# Supplementary Note: Residue Swaps in a Nanobody Against a RelE/StbE-Family Toxin

The target was an addiction module toxin of the RelE/StbE family from Cyanophyceae, and the sequence shown may be one domain of it. Toxins of this family are best known for cutting messenger RNA. The binder was a nanobody of 122 residues. Both chains are numbered sequentially from their first residue.

Target sequence: MSYQIEFSRRAEKNLKRLSRQDQKRISDKIDTLAQEPRPSGVEKLQGRGEDAYRIRVGMYRVLYEIRDRELVILGVAEKVHWLVK

Starting binder sequence: QVQLQESGGGLVQAGGSLRLSCAASGNTSSINSMGWYRQAPGKEREFVASITRVVGEDYADSVKGRFTISRDNAKNTVYLQMNSLKPEDTAVYYCAVSRRTRLRAPGQADYWGQGTQVTVSS

Here is the predicted structure of the unmutated complex.
């Protein structure tokens, strides 16, 4: 059973600024998360009270949250500044 | 389950235009990607255009500048405006939808329409 992928407004804005090639690469990775939402190498974000994760896609990091049968993409950025938060 | 209803196909003279429509019904809230493919006799089904939340509009090289894909989210309908049609555009055109965020390879589609014939005469 795969998860339903949803996007926050922030994530949509983040993705629209990227090149088409990067959009396609990240989109492909997001689709793999729908089948395996906690893949090997994923970082679980502790201390937030959420089931939230960050995964690397090339130079980008994709922040997401798992909610029941949904996987919500929260943001995409080149830098890992979300690691501090 | 999702059902797809295509319309707008037909016979048109080279240089002419057609607009295809595909209305989705059923469990449409799960759809993240919609697109069009085509298949000429004796050939494999090939990608024409898609519209997705992440990438937006994407087109096969052979149709760029001539075809425009668009979507009406309220009606769960995708359109393909085909201008400057050529005889080599003759094919059965299929609507496809997907829960995936990417739709290009045919294997990425979850549901297919039955197809609508487009014939472009010289």
């Amino acid at each position: 059973m795969s998860y339903q992928i949803e996007f926050s407004r922030r994530a949509e804005k983040n993705l629209k600024r990227l090149s088409r090639q990067d959009q396609k690469r990240i989109s492909d990775k997001i689709d793999t998360l729908a089948q395996e939402p906690r893949p090997s190498g994923v970082e679980k974000l502790q201390g937030r009270g959420e089931d939230a994760y960050r995964i690397r896609v090339g130079m980008y990091r994709v922040l997401y949250e798992i909610r029941d049968r949904e996987l919500v993409i929260l943001g995409v950025a080149e830098k890992v500044h979300w690691l501090v938060k | 389950q999702v059902q797809l209803q295509e319309s707008g196909g037909g016979l048109v003279q080279a240089g002419g235009s057609l607009r295809l429509s595909c209305a989705a019904s059923g469990n449409t809230s799960s759809i993240n990607s919609m697109g069009w493919y085509r298949q000429a006799p004796g050939k494999e089904r090939e990608f024409v255009a898609s519209i997705t939340r992440v990438v937006g509009e994407d087109y096969a090289d052979s149709v760029k500048g001539r075809f425009t894909i668009s979507r009406d989210n309220a009606k769960n309908t995708v359109y393909l405006q085909m201008n400057s049609l050529k005889p080599e555009d003759t094919a059965v055109y299929y609507c496809a939808v997907s829960r995936r965020t990417r739709l290009r390879a045919p294997g990425q589609a979850d549901y297919w329409g039955q197809g609508t014939q487009v014939t472009v005469s010289s």

Every structure and every outcome described here was computed; none was measured in an assay.

## The site before any swap

The starting nanobody was modelled against a strand of the target carrying Gln4, Ile5 and Phe7, and against neighboring helices carrying Glu12, Leu15, Arg20, Gln23, Lys24, Ser27, Asp28 and Asp31. The surface is mixed: a few nonpolar side chains lie among many charged ones. All three binder loops reached it. Each trial below changed the best design so far, called the parent, which at first was the starting design.

## CDR3: Arg102 and its surroundings

Trial 1 joined three swaps, E57Y + R100V + R102Q. In the parent, the backbone of binder Glu57 hydrogen-bonded to target Arg20, and binder Arg100 lay against target Asp31. Binder Arg102 formed a salt bridge with target Asp28, touched target Lys24 and made a backbone hydrogen bond to target Asp31. Taken together, the three swaps were predicted to bind the target far less tightly than the parent, which was kept. The model gave no reliable placement for this variant, so its new contacts cannot be read. Losing the positive charge opposite Asp28 may have contributed, but the trial cannot separate the three swaps.

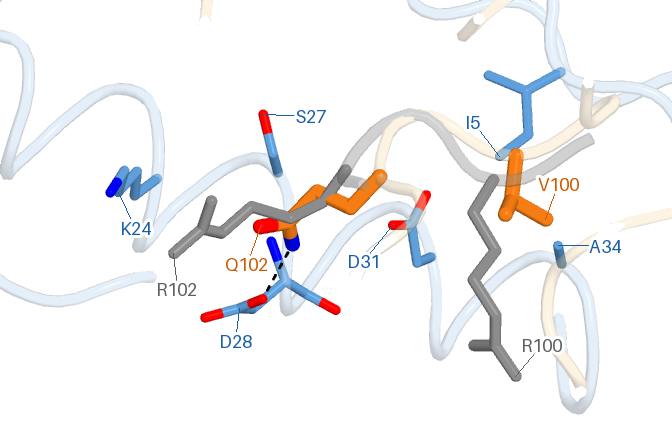
Close-up of R100V and R102Q, with the old side chains in gray, the new ones in orange, and target residues including Lys24, Asp28 and Asp31 in blue. Dashes in these pictures mark polar contacts in a single prediction; only those that persist from model to model count as bonds in the text.

Trial 2 made the swap Q108S, near the end of CDR3. Binder Gln108 had only a marginal contact with target Asp28. The swap was predicted to leave a far weaker binder, and the parent stayed. Again the modelled position was too uncertain to interpret. So slight a contact does not explain so large a drop.

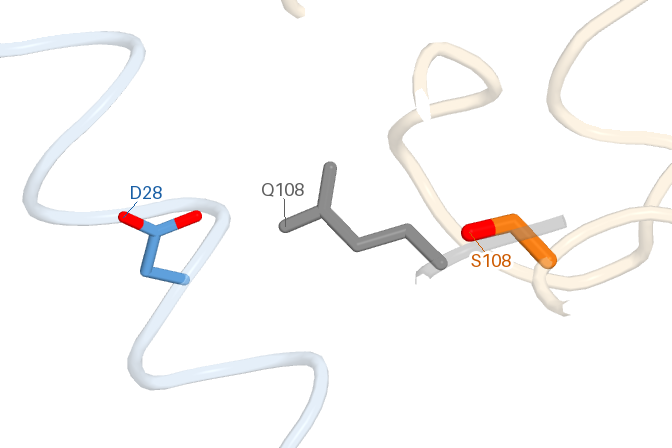
Close-up of Q108S beside target Asp28.

Trial 3 returned to Arg102 with R102P, which put at stake the salt bridge to target Asp28, the contact with Lys24 and the backbone hydrogen bond to Asp31. When the swap was introduced into the parent, predicted binding declined sharply, and the swap was dropped. No dependable pose emerged. Proline carries no charge to pair with Asp28, which is one plausible reason.

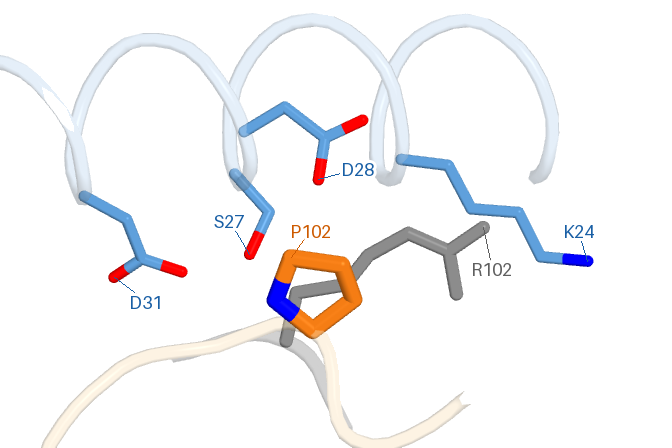
Close-up of R102P, laid onto the earlier design's pose, with target Lys24, Ser27, Asp28 and Asp31.

## CDR2: Asp58 and Arg53

Trial 4 made the swap D58K. Binder Asp58 had formed a salt bridge with target Lys24. Under D58K, the interface was predicted to become far weaker, and the parent was unchanged. The variant's pose could not be trusted. The swap replaced an attractive pairing with two positive charges in the same neighborhood, so repulsion is a likely cause.

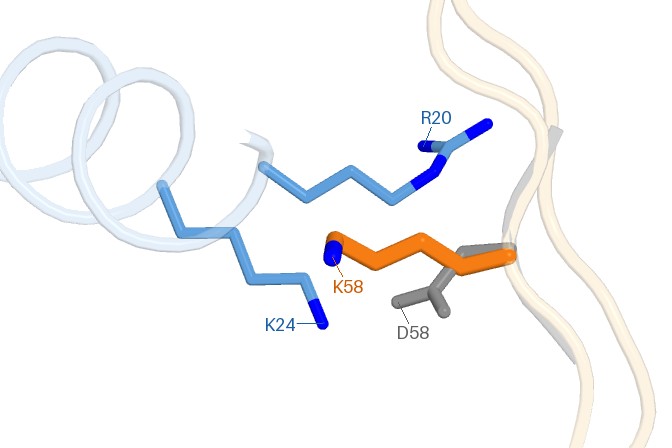
Close-up of D58K, laid onto the earlier design's pose, with target Arg20 and Lys24.

Trial 5 tried D58I at the same position, where the salt bridge to target Lys24 was again at stake. The binder with this swap was predicted to underperform the parent, clearly though not drastically, and was set aside. Ile58 held no lasting contact with the target. Nearby, binder Arg53 came away from target Phe7, and binder Val54 from Gln23 and Ser27. An uncharged side chain cannot replace the salt bridge, which probably accounts for part of the loss.

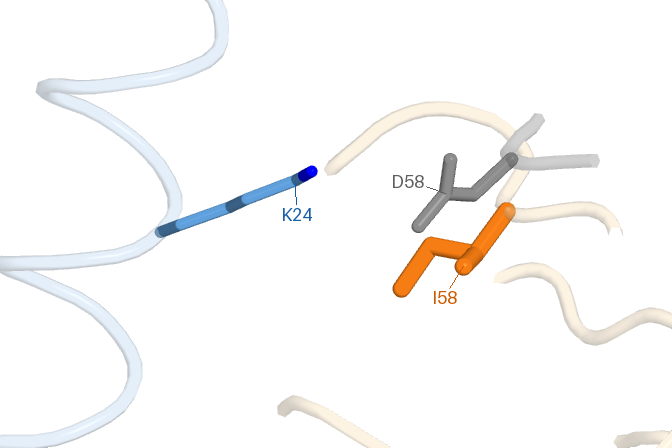
Close-up of D58I beside target Lys24.

Trial 6 made the swap R53Y. Binder Arg53 had formed salt bridges with target Glu6 and Glu12 and rested against Phe7. The computed effect of the swap on binding was strongly detrimental, so Arg53 remained in the parent. The model found no pose firm enough to show what Tyr53 did. Tyrosine could still meet Phe7, but it has no positive charge to offer the two glutamates.

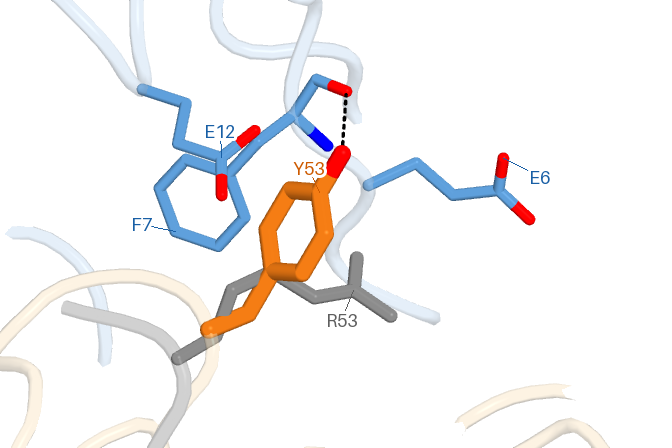
Close-up of R53Y with target Glu6, Phe7 and Glu12.

Trial 7 placed leucine at the same position, R53L, with the same two salt bridges and the same Phe7 contact at stake. Taken alone, the variant was predicted to bind the target far less tightly than the parent, which was retained. Its placement, too, was unreliable. As with tyrosine, the likely cost was the charge facing Glu6 and Glu12.

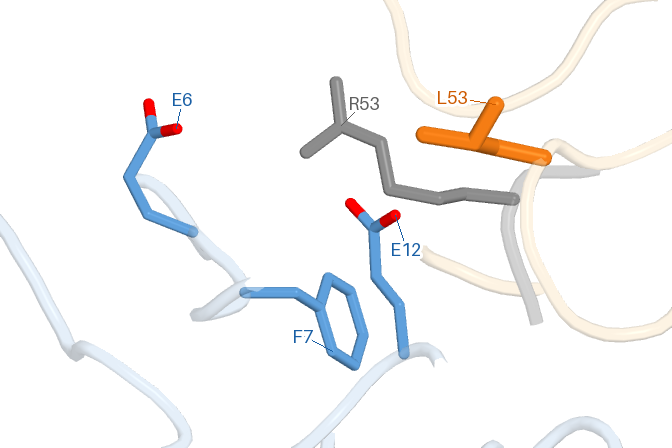
Close-up of R53L with target Glu6, Phe7 and Glu12.

## CDR1 Ser30 and CDR3 Arg100

Trial 8 made the swap S30D. The backbone of binder Ser30 had hydrogen-bonded to target Gln4. The swap was predicted to leave a much weaker binder, and it was not carried forward. No trustworthy pose was available. Because the original bond came from the backbone rather than the side chain, the contacts do not explain the result.

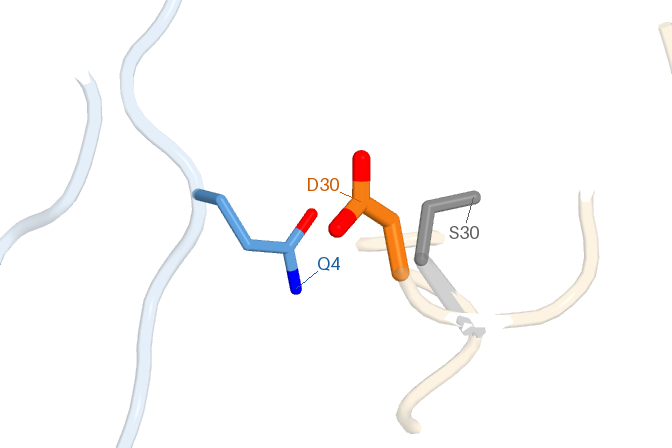
Close-up of S30D, laid onto the earlier design's pose, beside target Gln4.

Trial 9 made the swap R100L. Binder Arg100 had rested against target Asp31 without a salt bridge. When leucine was introduced into the parent, predicted binding clearly improved, and R100L became part of the new parent. Leu100 kept the contact with Asp31. Elsewhere, the salt bridge from binder Arg53 to target Glu6 was lost, as were the touch of Val54 on Ser27 and a backbone hydrogen bond from Thr101 to Ser27. The swap gave up no salt bridge at position 100 itself, but the contacts show no gain that would account for the improvement.

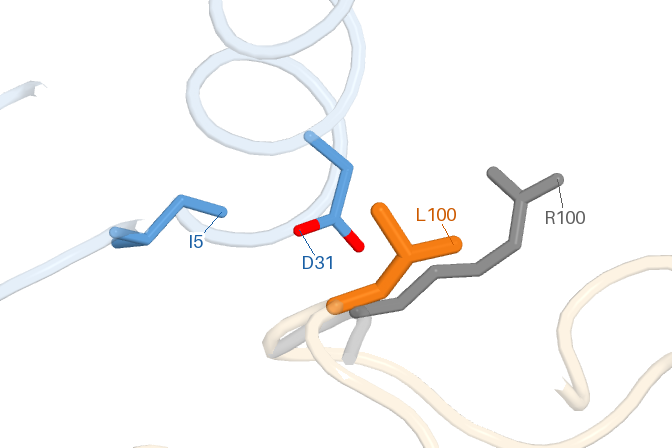
Close-up of R100L with target Ile5 and Asp31.

## CDR2 and CDR3 side by side

Trial 10 made the swap V54Y in the Leu100 parent. Binder Val54 had nestled against target Phe7, Leu15 and Gln23. Under V54Y, the interface was predicted to become plainly weaker, and valine stayed. Tyr54 met Phe7 and Glu12 but lost Leu15 and Gln23, while neighboring Val55 lost its contact with Lys24. The larger, aromatic side chain probably suited this spot poorly.

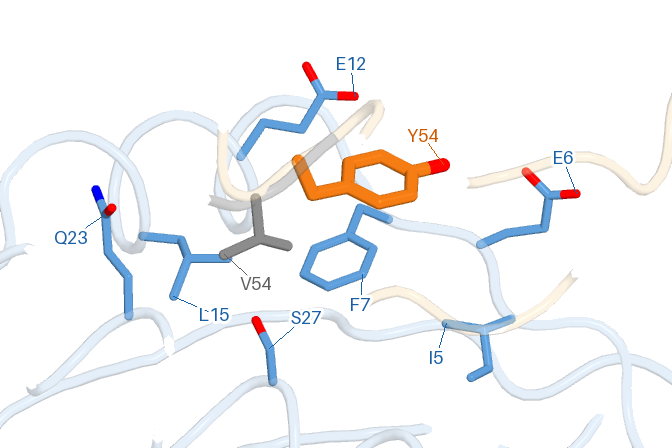
Close-up of V54Y with target residues including Phe7, Glu12, Leu15 and Gln23.

Trial 11 joined S30N + R99S + T101S. In the parent, the backbone of binder Ser30 bonded to target Gln4, and the side chain of Arg99 hydrogen-bonded to Ser2. Binder Thr101 covered target Ile5 and Phe7 and hydrogen-bonded to the backbone of Ser27 and to Asp31. The binder with all three swaps was predicted to fall far short of the parent, which did not change. Asn30 and Ser99 made only glancing contacts. Ser101 kept its hydrogen bonds and Phe7 but lost Ile5, consistent with its smaller nonpolar surface. Binder Asn32 gained Phe7, while Val54 lost Gln23. The share of each swap is unknown.

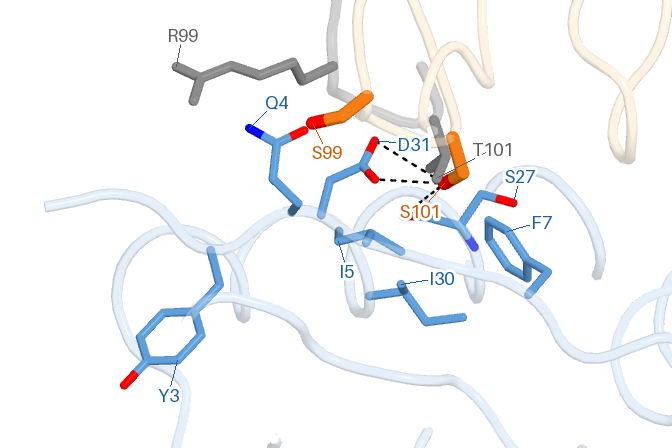
Close-up of R99S and T101S with target residues including Gln4, Ile5, Phe7, Ser27 and Asp31.

Trial 12 made the swap R102K. Binder Arg102 now touched target Lys24, Ser27 and Asp28, formed a salt bridge with Asp28 and made a backbone hydrogen bond to Asp31. The computed effect on binding was severely detrimental, and arginine was kept. Lys102 preserved the salt bridge but none of the other contacts, even though binder Thr101 gained hydrogen bonds to Ser27. Positive charge alone therefore seems insufficient here; arginine's larger head group may matter too.

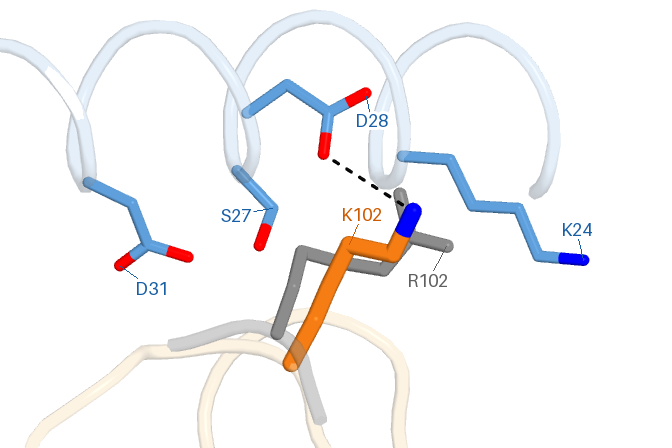
Close-up of R102K with target Lys24, Ser27, Asp28 and Asp31.

Trial 13 made the swap V55E. Binder Val55 had touched target Gln23 and Lys24, and its backbone had hydrogen-bonded to Arg20. Taken alone, the variant was predicted to bind far less tightly than the parent, and it was discarded. The binder shifted on the target, Glu55 found no stable partner, and Val54 lost Phe7 and Gln23. A charged side chain was probably a poor substitute for a compact nonpolar one, even with Lys24 close by.

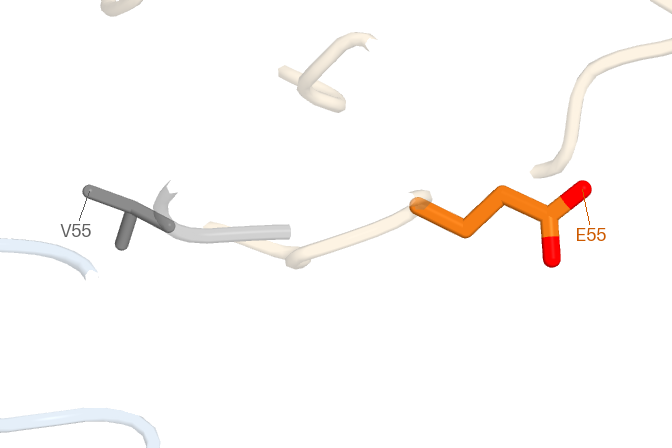
V55E with the old binder laid onto the new pose; no target residue is close enough to be drawn.

Trial 14 made the swap R99Y, with the side-chain hydrogen bond from binder Arg99 to target Ser2 at stake. It was predicted to leave the binder far weaker, so Arg99 stayed. The pose moved, and Tyr99 only grazed Ser27. Binder Ser30 lost its backbone bond to Gln4, and Arg102 lost some of its contact with Asp28. The bulk of tyrosine may have been hard to accommodate.

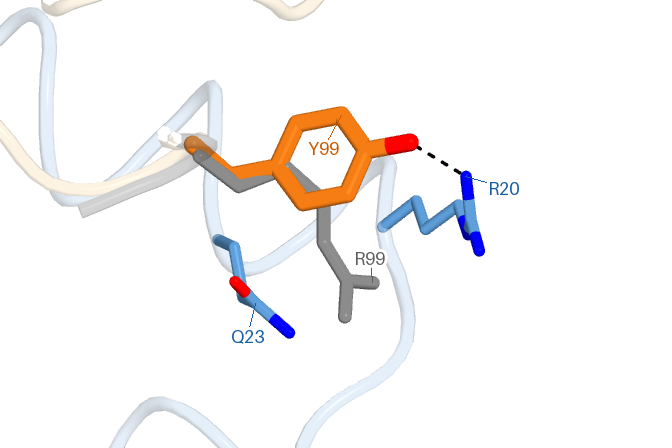
Close-up of R99Y, with the old binder laid onto the new pose and target Arg20 and Gln23 drawn.

## CDR2 Val54 and CDR3 Thr101

Trial 15 made the swap V54I, at the position where binder Val54 met target Phe7, Leu15 and Gln23. When isoleucine was introduced into the parent, predicted binding clearly improved, and the swap was carried forward. Ile54 kept all three contacts and added Glu12, which binder Arg53 now touched as well. The slightly larger nonpolar side chain probably covered more of the surface.

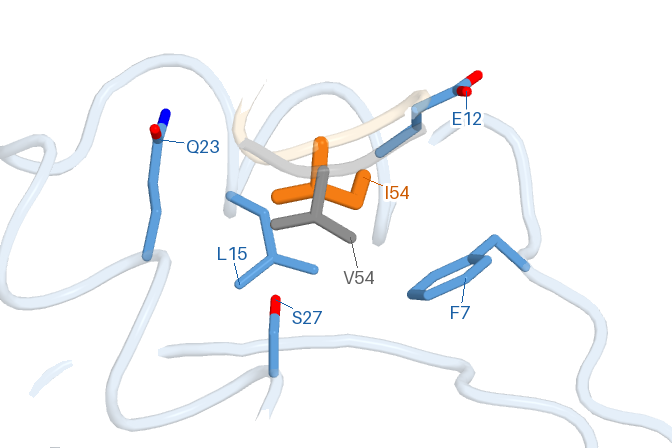
Close-up of V54I with target Phe7, Glu12, Leu15, Gln23 and Ser27.

Trial 16 made the swap T101I in the parent that now held Ile54 and Leu100. Binder Thr101 touched target Ile5 and Phe7, and its side chain hydrogen-bonded to the backbone of Ser27 and to Asp31. Under T101I, the interface was predicted to become plainly weaker, and threonine was retained. Ile101 gained contact with Ser27, Ile30 and Asp31 and kept the backbone bond to Asp31, but Ile54 lost Gln23. Isoleucine has no hydroxyl, so the lost side-chain hydrogen bonds are the likely cost.

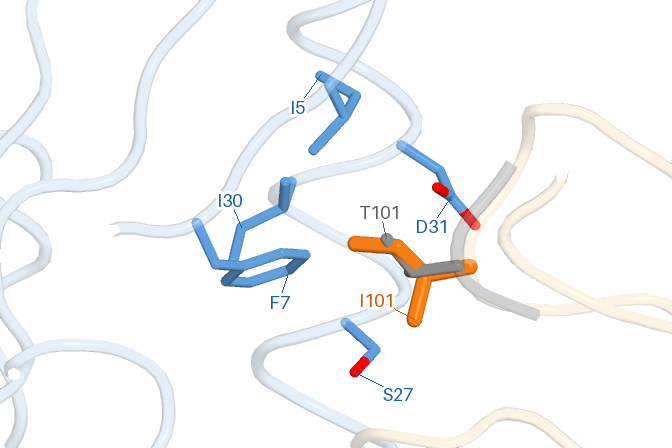
Close-up of T101I with target Ile5, Phe7, Ser27, Ile30 and Asp31.

## The loops in combination

Trial 17 joined S30G + N32L + D58E. In the parent, the backbone of binder Ser30 bonded to target Gln4, the side chain of Asn32 bonded to the backbone of Ile5, and Asp58 formed a salt bridge with Arg20. The binder with these swaps was predicted to outbind the parent clearly, and all three were carried forward. Gly30 made only a faint contact with Gln4, Leu32 settled against Ile5, and Glu58 formed a salt bridge with Lys24. Binder Arg53 and Ile54 lost their contacts with Glu12. Leucine against isoleucine is a sensible nonpolar match, but no single swap can be credited.

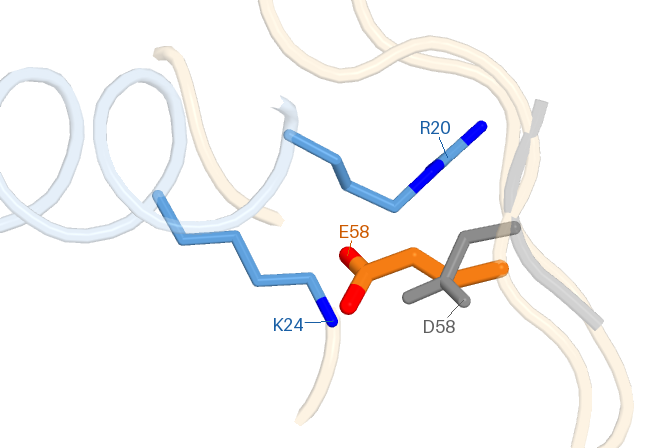
Close-up of D58E with target Arg20 and Lys24.

Trial 18 joined V55A + E58D + T101I. In the parent, binder Val55 touched target Arg20, Gln23 and Lys24 and made its backbone bond to Arg20, Glu58 held Lys24, and Thr101 made the hydrogen bonds and nonpolar contacts already described. The computed effect on binding was plainly detrimental, so the parent stood. Ala55 kept only faint contacts, Asp58 kept the salt bridge, and Ile101 again lost the side-chain hydrogen bonds. Ile54 also lost Gln23. T101I had been unfavorable alone, so it may have contributed here; the other two swaps remain unresolved.

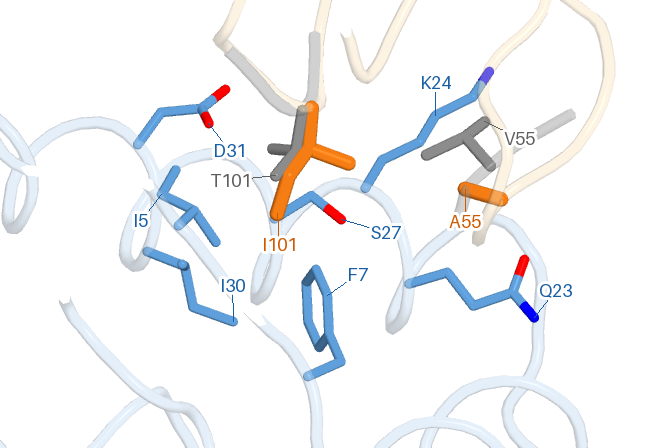
Close-up of V55A and T101I with target residues including Ile5, Gln23, Lys24, Ser27 and Asp31.

## The best design

The best design was the product of trial 17. It carried S30G + N32L + V54I + D58E + R100L and was predicted to bind far better than the starting nanobody, with a confidently modelled interface.

Final binder sequence: QVQLQESGGGLVQAGGSLRLSCAASGNTSGILSMGWYRQAPGKEREFVASITRIVGEEYADSVKGRFTISRDNAKNTVYLQMNSLKPEDTAVYYCAVSRLTRLRAPGQADYWGQGTQVTVSS

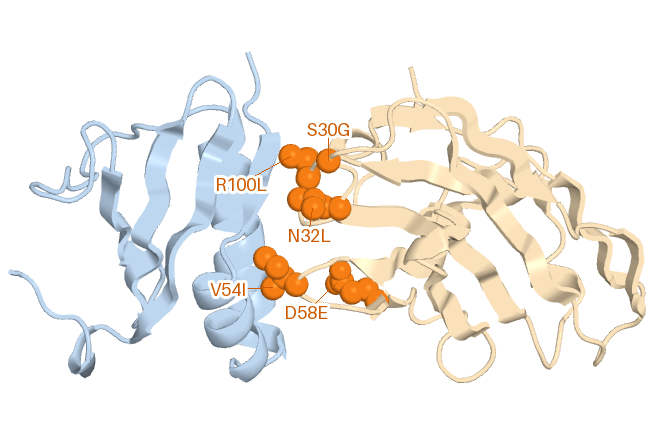
The whole final complex, with the target in pale blue, the binder in pale orange, and the side chains that differ from the start as orange spheres.

## What this target wants from a binder

The predictions favored arginine at positions 53 and 102. Arg53 answered target Glu12, and neither tyrosine nor leucine could replace it. Arg102 paired with Asp28, but lysine's failure suggests that its wider contacts count as well as its charge.

Position 58 favored an acid facing target Lys24 and Arg20: lysine and isoleucine both lost, while glutamate's advantage over aspartate was never isolated. Position 54 favored a branched nonpolar side chain, with isoleucine ahead of valine and tyrosine behind. Position 55 suited valine; glutamate was harmful, and alanine was tested only in a losing combination. At position 101, threonine offered both nonpolar contact and hydrogen bonds, and isoleucine alone was worse.

Leucine was favored over arginine at position 100, for reasons the contacts leave open. Leu32 and Gly30 are promising but unproven individually. Asp30, Tyr99 and Ser108 were best avoided, the first and last without a clear explanation. Overall, the predictions favored matching the target's charges with opposite ones, keeping compact nonpolar side chains near Phe7 and Leu15, and avoiding bulky aromatics at positions 53, 54 and 99.